Mutations in an antibody Fv modelled against an ABM domain-containing protein

The target was an ABM domain-containing protein from Actinomycetota, and the sequence used may represent a single domain of it. The site lay mainly along one helix and the loop that follows it. The binder was a 225-residue antibody Fv. All structures and outcomes described here are computational predictions, and none was checked by experiment.

Target sequence: MPIARVMTREGDPQELERQYRVVAGRMNEQPLADGLVAHIALKRPNGIQVINVWESLEQSQAAFERPEFQEALREAGMSPSEIQPEDVEVMNVRTG

Starting heavy and light chains: VH: QVQLQQWGAGLLKPSETLSLTCGVYGESISRRFWSWVRQPPGKRLEWIGEIEPGFSNLYHPSLKSRVTISLDMSKNQFSLNLTSVTAADTAVYFCARLVYGGSPRFDPWGQGTLVTVSS VL: DIQMTQSPSFVSASVGDRVTITCRASQGISNQLAWYQQKPGKAPKLVIYAADKLQSGVPSRFSGSGSGTEFTLTISSLQPEDFATYYCQHHNFTASFGQGTKLEIK

This is the structural model for those sequences.
Amino acid sequence: MPIARVMTREGDPQELERQYRVVAGRMNEQPLADGLVAHIALKRPNGIQVINVWESLEQSQAAFERPEFQEALREAGMSPSEIQPEDVEVMNVRTG
Amino acid sequence: QVQLQQWGAGLLKPSETLSLTCGVYGESISRRFWSWVRQPPGKRLEWIGEIEPGFSNLYHPSLKSRVTISLDMSKNQFSLNLTSVTAADTAVYFCARLVYGGSPRFDPWGQGTLVTVSS
Amino acid sequence: DIQMTQSPSFVSASVGDRVTITCRASQGISNQLAWYQQKPGKAPKLVIYAADKLQSGVPSRFSGSGSGTEFTLTISSLQPEDFATYYCQHHNFTASFGQGTKLEIK
Repeated sequence: MPIARVMTREGDPQELERQYRVVAGRMNEQPLADGLVAHIALKRPNGIQVINVWESLEQSQAAFERPEFQEALREAGMSPSEIQPEDVEVMNVRTG
Repeated sequence: QVQLQQWGAGLLKPSETLSLTCGVYGESISRRFWSWVRQPPGKRLEWIGEIEPGFSNLYHPSLKSRVTISLDMSKNQFSLNLTSVTAADTAVYFCARLVYGGSPRFDPWGQGTLVTVSS
Repeated sequence: DIQMTQSPSFVSASVGDRVTITCRASQGISNQLAWYQQKPGKAPKLVIYAADKLQSGVPSRFSGSGSGTEFTLTISSLQPEDFATYYCQHHNFTASFGQGTKLEIK
């Protein structure tokens, strides 16, 4: 059953975008994590929201635990405790 | 292994548009950040801007009104347009890949193209 | 924007010398600093990133250090191919380069 991992962060949108670009830039240098269906990053008025759709919860958890991802968080100046994901069952995904 | 090769016209008159193209060989442009940097004769390197598929472009504030960086996914190329050039735009122009792991940095670079704007 | 200031502007040195070049950021940038070597007529070549990490293929006589606002590039035993101009660089939405340090043969 597909799972969406939703990460919502509030704060200065410019600094949050900087952090996102550091993490995304690092992770784009790596092979895609197994089971990733879609990645969406949204600008919001007071922050950002990142939505990853996974084939399974186990793959979502494994991706979060990847050393490369953890290092990318540190490179962006984030601590792991700043990431409080919400896992939500996906009703539907449709892409172009 | 990844190589960048650039081309375009190197001699311009004031008010013309500078147009350069960078070809990317050995990897797809779809998952990286790509940048243009210039170096006026005898002066420091000056970052112009960057593009990556799916992201908003970033440009140096002093050039933002005149610069456009574009991707061509089918040719695995990216380009620089700088409008309304003056003698102050005379420089060697480099394309470069922007990589992030560790710290954001440029590697590799294209060979450089001298662009001269006649005064 | 963050300004990068290098010192000295010129170094005159002999083969075998130890050379240290300094880069100062106008505000704290953690370890987010890279060093480049540029020879006349050539594109810059990455030497150090993340303040102290040696780029693949760069000789181990090059080293970097620093964090916050002050950073150094050190060449422990200068070789003939090391005479070049060196630039520091930081990227935070925009990239800023230092003005360069020209290392010349004495």

Binder residues carry the prefix H: (heavy) or L: (light) and are numbered sequentially along each chain, not by an antibody numbering scheme. Target residues have no prefix.

In the starting model, CDR-L3 lay against Gln14, Glu17 and Arg18 at one end of the helix. CDR-H2 met its middle, around Tyr20, Arg21 and Ala24, and reached Asn28. CDR-H1 covered the far end and the loop, from Asn28 to Leu32, while CDR-H3 ran from Arg21 to Glu29 and reached Glu75 on another helix. Each mutant was made from, and compared with, the best design so far, termed the baseline.

1. Mutant L:Asn92Tyr showed enhanced predicted binding to the target. In CDR-L3, the asparagine had rested against Arg18. The tyrosine kept that contact and added a hydrogen bond to the same residue, although neighbouring L:Phe93 lost its contact with Glu17. A broad aromatic ring with a polar tip suits the long arginine side chain, which may explain the gain. This mutant became the baseline.

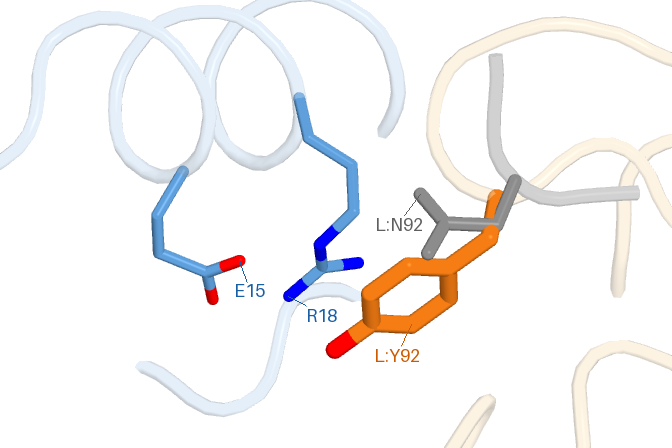
L:Asn92Tyr with target Glu15 and Arg18; in the close-ups, the old side chain is gray, the new one orange and the target's residues blue. These views use one predicted model apiece and draw its polar contacts as dashes; a bond that most other predictions lack is treated as absent in the text.

2. Introduced into CDR-H3, H:Gly101Lys gave a predicted affinity that was essentially conserved. The glycine had formed a backbone hydrogen bond to Glu29. The lysine lacked this bond and instead lay along Arg26, bringing like charges close together, and H:Arg31 lost its hydrogen bond to the Gln30 backbone. The added packing may have roughly offset these costs. The baseline was unchanged.

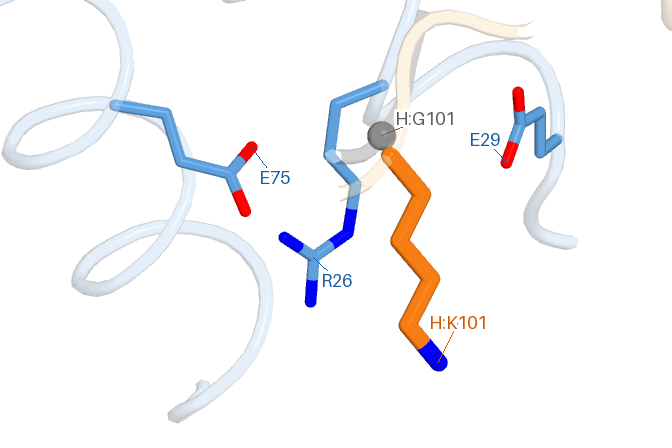
H:Gly101Lys with target Arg26, Glu29 and Glu75.

3. Engineered into the baseline, H:Gly101Arg was predicted to loosen binding greatly. The glycine's backbone had bonded to Glu29, but the mutant could not be placed reliably on the target, so its contacts were unknown. Since lysine had been tolerated, positive charge alone did not account for the result. The bulkier guanidinium group may have been harder to accommodate beside Arg26. The mutation was discarded.

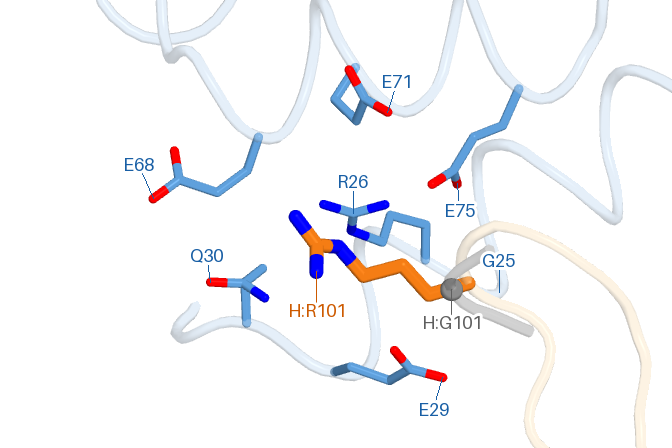
H:Gly101Arg, laid onto the baseline pose, with nearby target residues including Arg26, Glu29 and Glu75.

4. The predicted effect of L:Gln32Lys on affinity was strongly detrimental. This CDR-L1 glutamine had only grazed Val22 and Glu75, and the lysine mutant yielded no dependable binding arrangement. A lysine near Glu75 might have seemed favourable, and the sparse original contacts did not explain so large a loss. Glutamine was retained.

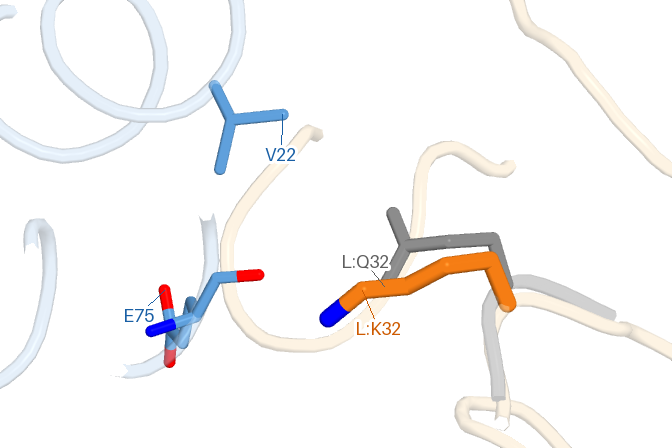
L:Gln32Lys, laid onto the baseline pose, with target Val22 and Glu75.

5. For mutant H:Tyr100Leu, predicted binding was sharply diminished. The CDR-H3 tyrosine had lain across Arg21 and Gly25 while its backbone hydrogen-bonded to Glu29. With leucine, the position of the Fv on the target became uncertain. A glycine leaves a flat patch on a helix, which an aromatic ring can probably cover better than a shorter, branched side chain. Tyrosine stayed in the baseline.

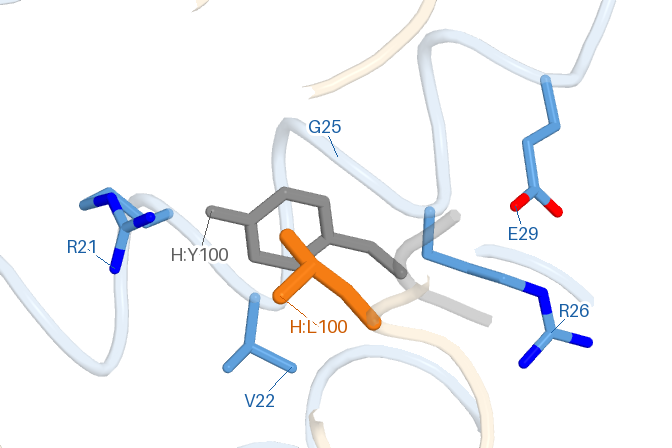
H:Tyr100Leu with target Arg21, Val22, Gly25, Arg26 and Glu29.

6. Placed in CDR-H1, H:Arg32His improved the computed affinity. The arginine had been in contact with Glu29 without forming a salt bridge, and the histidine made the same kind of contact. Next to it, H:Arg31 lost its hydrogen bond to the Gln30 backbone. These contacts offered no clear reason for the gain, although a compact ring may settle against Glu29 more readily than a long, flexible chain. The mutation was carried forward in the new baseline.

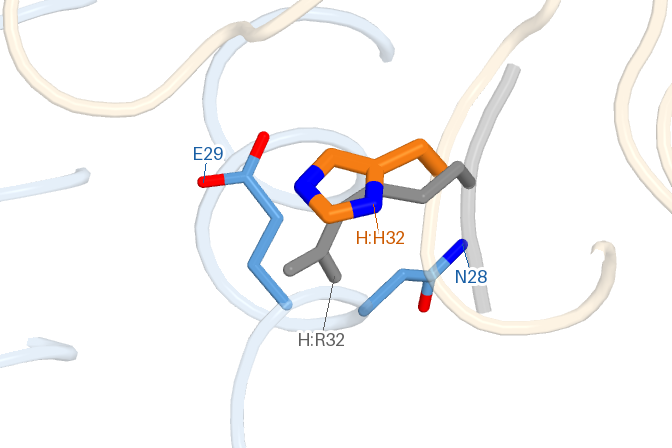
H:Arg32His with target Asn28 and Glu29.

7. Built into this baseline, H:Gly101Asp greatly weakened modelled binding. The glycine had still supplied its backbone hydrogen bond to Glu29, whereas the aspartate mutant gave no trustworthy complex. Although Arg26 was a possible partner, Glu29 and Glu75 were also nearby and may have repelled the added carboxylate. The mutation was not kept.

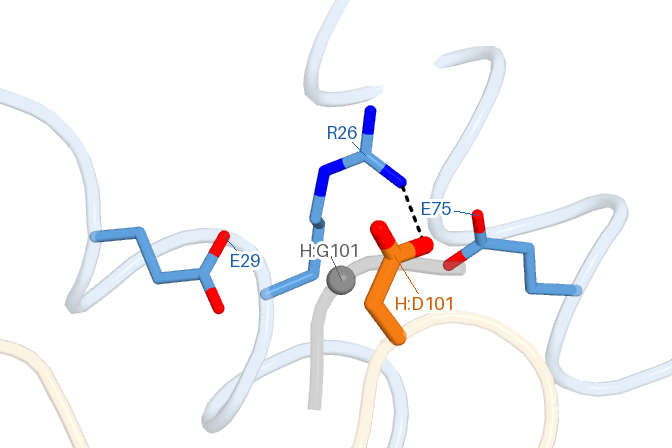
H:Gly101Asp with target Arg26, Glu29 and Glu75.

8. The expected effect of H:Arg31Leu on affinity was detrimental. By this stage, the CDR-H1 arginine made only light contact with Asn28, Glu29, Gln30 and Pro31. The leucine still brushed Asn28 and Glu29 but no longer reached the loop residues. A long, charged side chain probably suited this largely polar edge better than a shorter hydrophobic one. Arginine was retained.

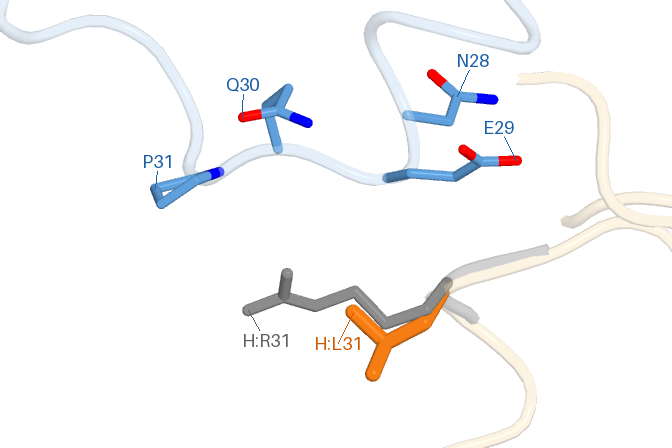
H:Arg31Leu with target Asn28, Glu29, Gln30 and Pro31.

9. The double mutant H:Ser56Asp with H:Gly101Lys had enhanced predicted binding. In CDR-H2, the serine had hydrogen-bonded to Arg21 through its backbone. The aspartate instead formed salt bridges with Arg21 and with Lys43, on a target strand. The lysine again lay against the like-charged Arg26, but this time it kept the backbone hydrogen bond to Glu29 that glycine had made. H:Tyr100 lost its contact with Arg21. Because the lysine alone had been neutral in mutant 2, the new charge pairing was the likelier source of the gain. However, the aspartate was never tested alone, and the baseline had changed in between. Both mutations entered the new baseline.

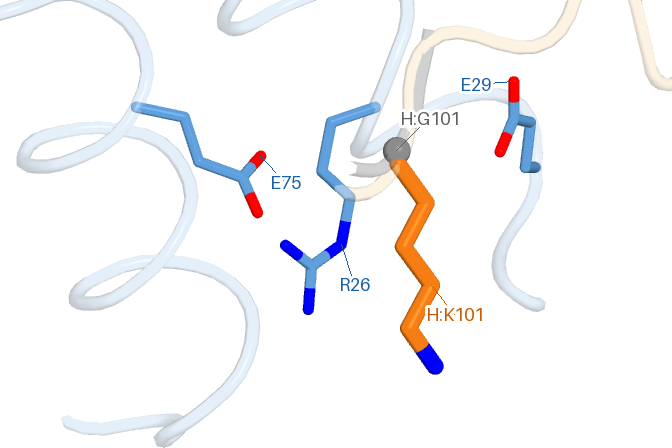
H:Gly101Lys with target Arg26, Glu29 and Glu75.

10. Introduced into CDR-H2, H:Asn57Pro severely compromised the predicted affinity. The asparagine had made no consistent contact with the target, yet the proline mutant could not be positioned with confidence. Proline restricts the backbone and removes its amide hydrogen, so it may have distorted the loop presenting H:Phe55, H:Asp56 and H:Leu58 to Arg21. The baseline stood.

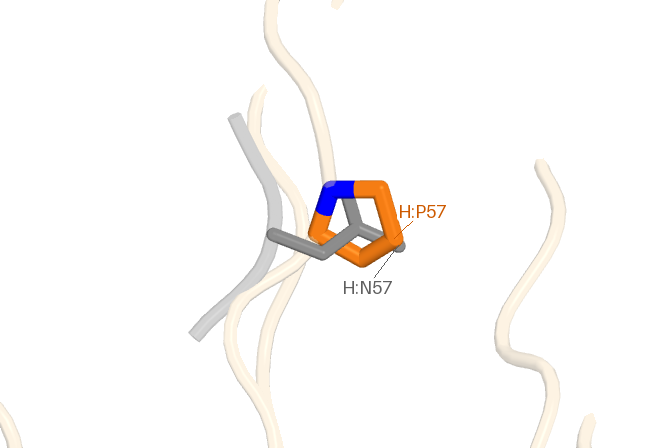
H:Asn57Pro, laid onto the baseline pose, with no target residue close enough to be drawn.

11. Engineered together into the baseline, H:Asp56Asn and L:Phe93Ile loosened predicted binding considerably. The aspartate's salt bridges with Arg21 and Lys43 gave way to a marginal contact between the asparagine and Arg21, and H:Phe33 also lost its packing against Arg21. In CDR-L3, the isoleucine contacted Gln14 and Arg18 as the phenylalanine had. New hydrogen bonds appeared from the H:Ser30 backbone to Asn28 and from L:Gln32 to Arg18, but evidently did not compensate. Loss of the negative charge was a plausible cause, although the two mutations were not separated. Neither was kept.

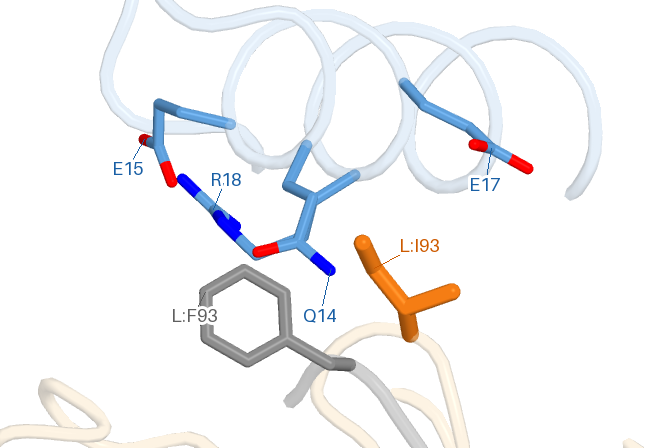
L:Phe93Ile with target Gln14, Glu15, Glu17 and Arg18.

12. The combined effect of H:Leu58Val and H:Tyr100Phe on predicted affinity was highly detrimental. The CDR-H2 leucine had sat against Arg21, which the shorter valine scarcely reached. The phenylalanine retained the tyrosine's contacts with Val22 and Gly25 and its backbone hydrogen bond to Glu29, and it also met Arg26. Elsewhere, the backbones of H:Ser30 and H:Arg31 gained hydrogen bonds to Asn28, while H:Asp56 lost its salt bridge with Arg21 and L:Phe93 lost contact with Gln14. Weaker enclosure of Arg21 may have been responsible, but a role for the missing tyrosine hydroxyl could not be excluded. Both mutations were discarded.

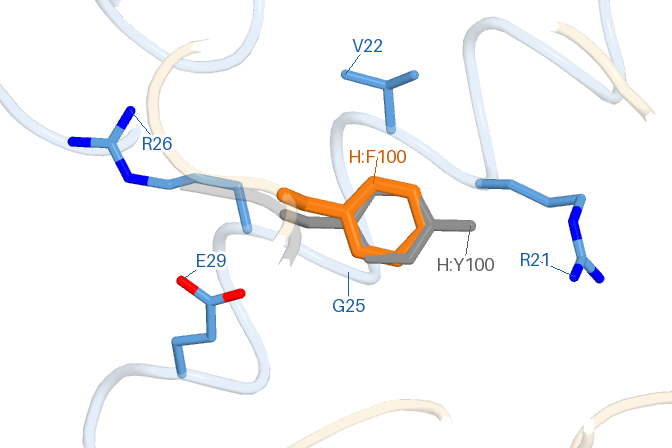
H:Tyr100Phe with target Arg21, Val22, Gly25, Arg26 and Glu29.

13. In mutant H:Phe33Leu, computed binding was greatly diminished. The CDR-H1 phenylalanine had pressed against Arg21, and no reliable complex emerged with leucine in its place. An aromatic face can interact favourably with arginine in a way that an aliphatic side chain cannot, so hydrophobicity alone was probably insufficient here. Phenylalanine was retained.

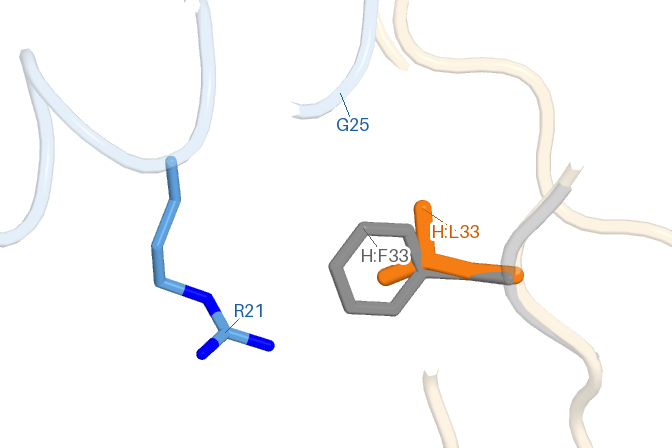
H:Phe33Leu, laid onto the baseline pose, with target Arg21 and Gly25.

14. Introduced into CDR-H3, H:Lys101Glu left the predicted affinity badly compromised. The lysine had lain along Arg26, despite their like charges, with its backbone bonded to Glu29. Reversing the charge might have been expected to create a salt bridge with Arg26, but the mutant had no well-defined placement. Together with mutant 7, this suggested that repulsion from Glu29 and Glu75 outweighed any attraction to Arg26. Lysine remained.

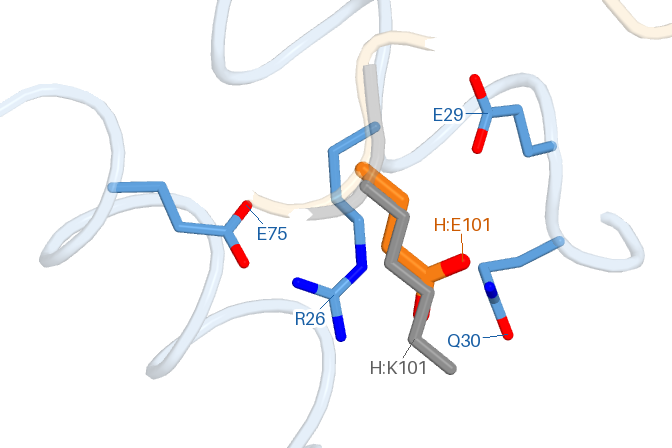
H:Lys101Glu with target Arg26, Glu29, Gln30 and Glu75.

15. Built into the baseline together, H:Asp56Leu and H:Val99Tyr were predicted to loosen binding drastically. The aspartate had paired with Arg21 and Lys43, while the CDR-H3 valine had only skimmed Glu29. The mutant's contacts could not be established with any confidence. Leucine cannot form salt bridges, and the much larger tyrosine may have crowded its loop, but either change could have caused the loss. Neither was carried forward.

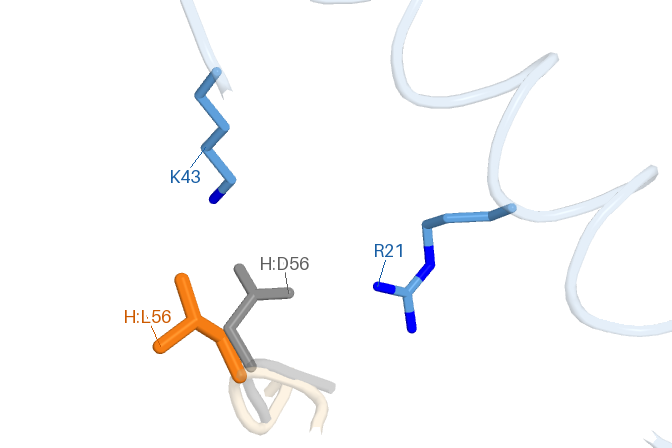
H:Asp56Leu, laid onto the baseline pose, with target Arg21 and Lys43.

The best design overall was mutant 9, which carried L:Asn92Tyr, H:Arg32His, H:Ser56Asp and H:Gly101Lys. Its predicted binding was far better than that of the starting Fv, although the modelled interface was of only moderate confidence.

Final heavy and light chains: VH: QVQLQQWGAGLLKPSETLSLTCGVYGESISRHFWSWVRQPPGKRLEWIGEIEPGFDNLYHPSLKSRVTISLDMSKNQFSLNLTSVTAADTAVYFCARLVYKGSPRFDPWGQGTLVTVSS VL: DIQMTQSPSFVSASVGDRVTITCRASQGISNQLAWYQQKPGKAPKLVIYAADKLQSGVPSRFSGSGSGTEFTLTISSLQPEDFATYYCQHHYFTASFGQGTKLEIK

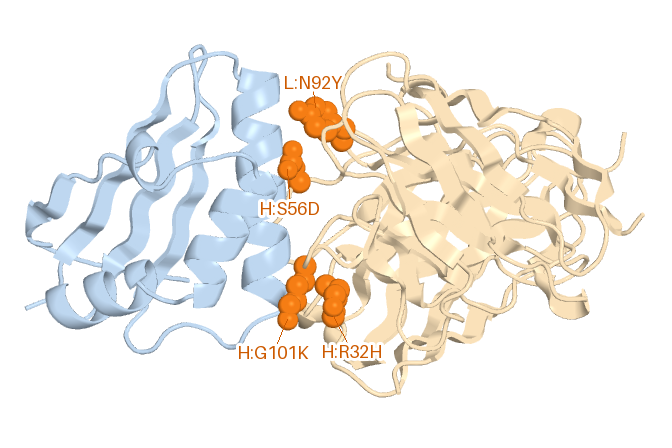
The final complex, with the target pale blue, the binder pale orange and the side chains that differ from the start shown as orange spheres.

The predictions favoured a binder that enclosed target Arg21 with both acidic and nonpolar side chains. H:Glu50 and H:Asp56 supplied the negative charge, with the aspartate also reaching Lys43, while H:Phe33, H:Phe55 and H:Leu58 supplied the packing. Aromatic rings were favoured along the rest of the helix, with H:Tyr100 over Val22 and Gly25 and L:Tyr92 against Arg18, beside L:Phe93. At the far end, histidine was preferred to arginine at H:32, and arginine to leucine at H:31. Polar anchoring came from H:Glu52 to Asn28 and from the CDR-H3 backbone to Glu29 and Glu75, although H:Glu50, H:Glu52 and H:Phe55 were never varied.

At H:101, the predictions accepted glycine or lysine and disfavoured arginine and both acidic residues. They also argued against leucine in place of the rings at H:33 and H:100 and, on weaker evidence from double mutants, against removing the charge at H:56 or shortening H:58. Proline at H:57 and lysine at L:32 were strongly disfavoured as well, so a position with little target contact was not necessarily free to change.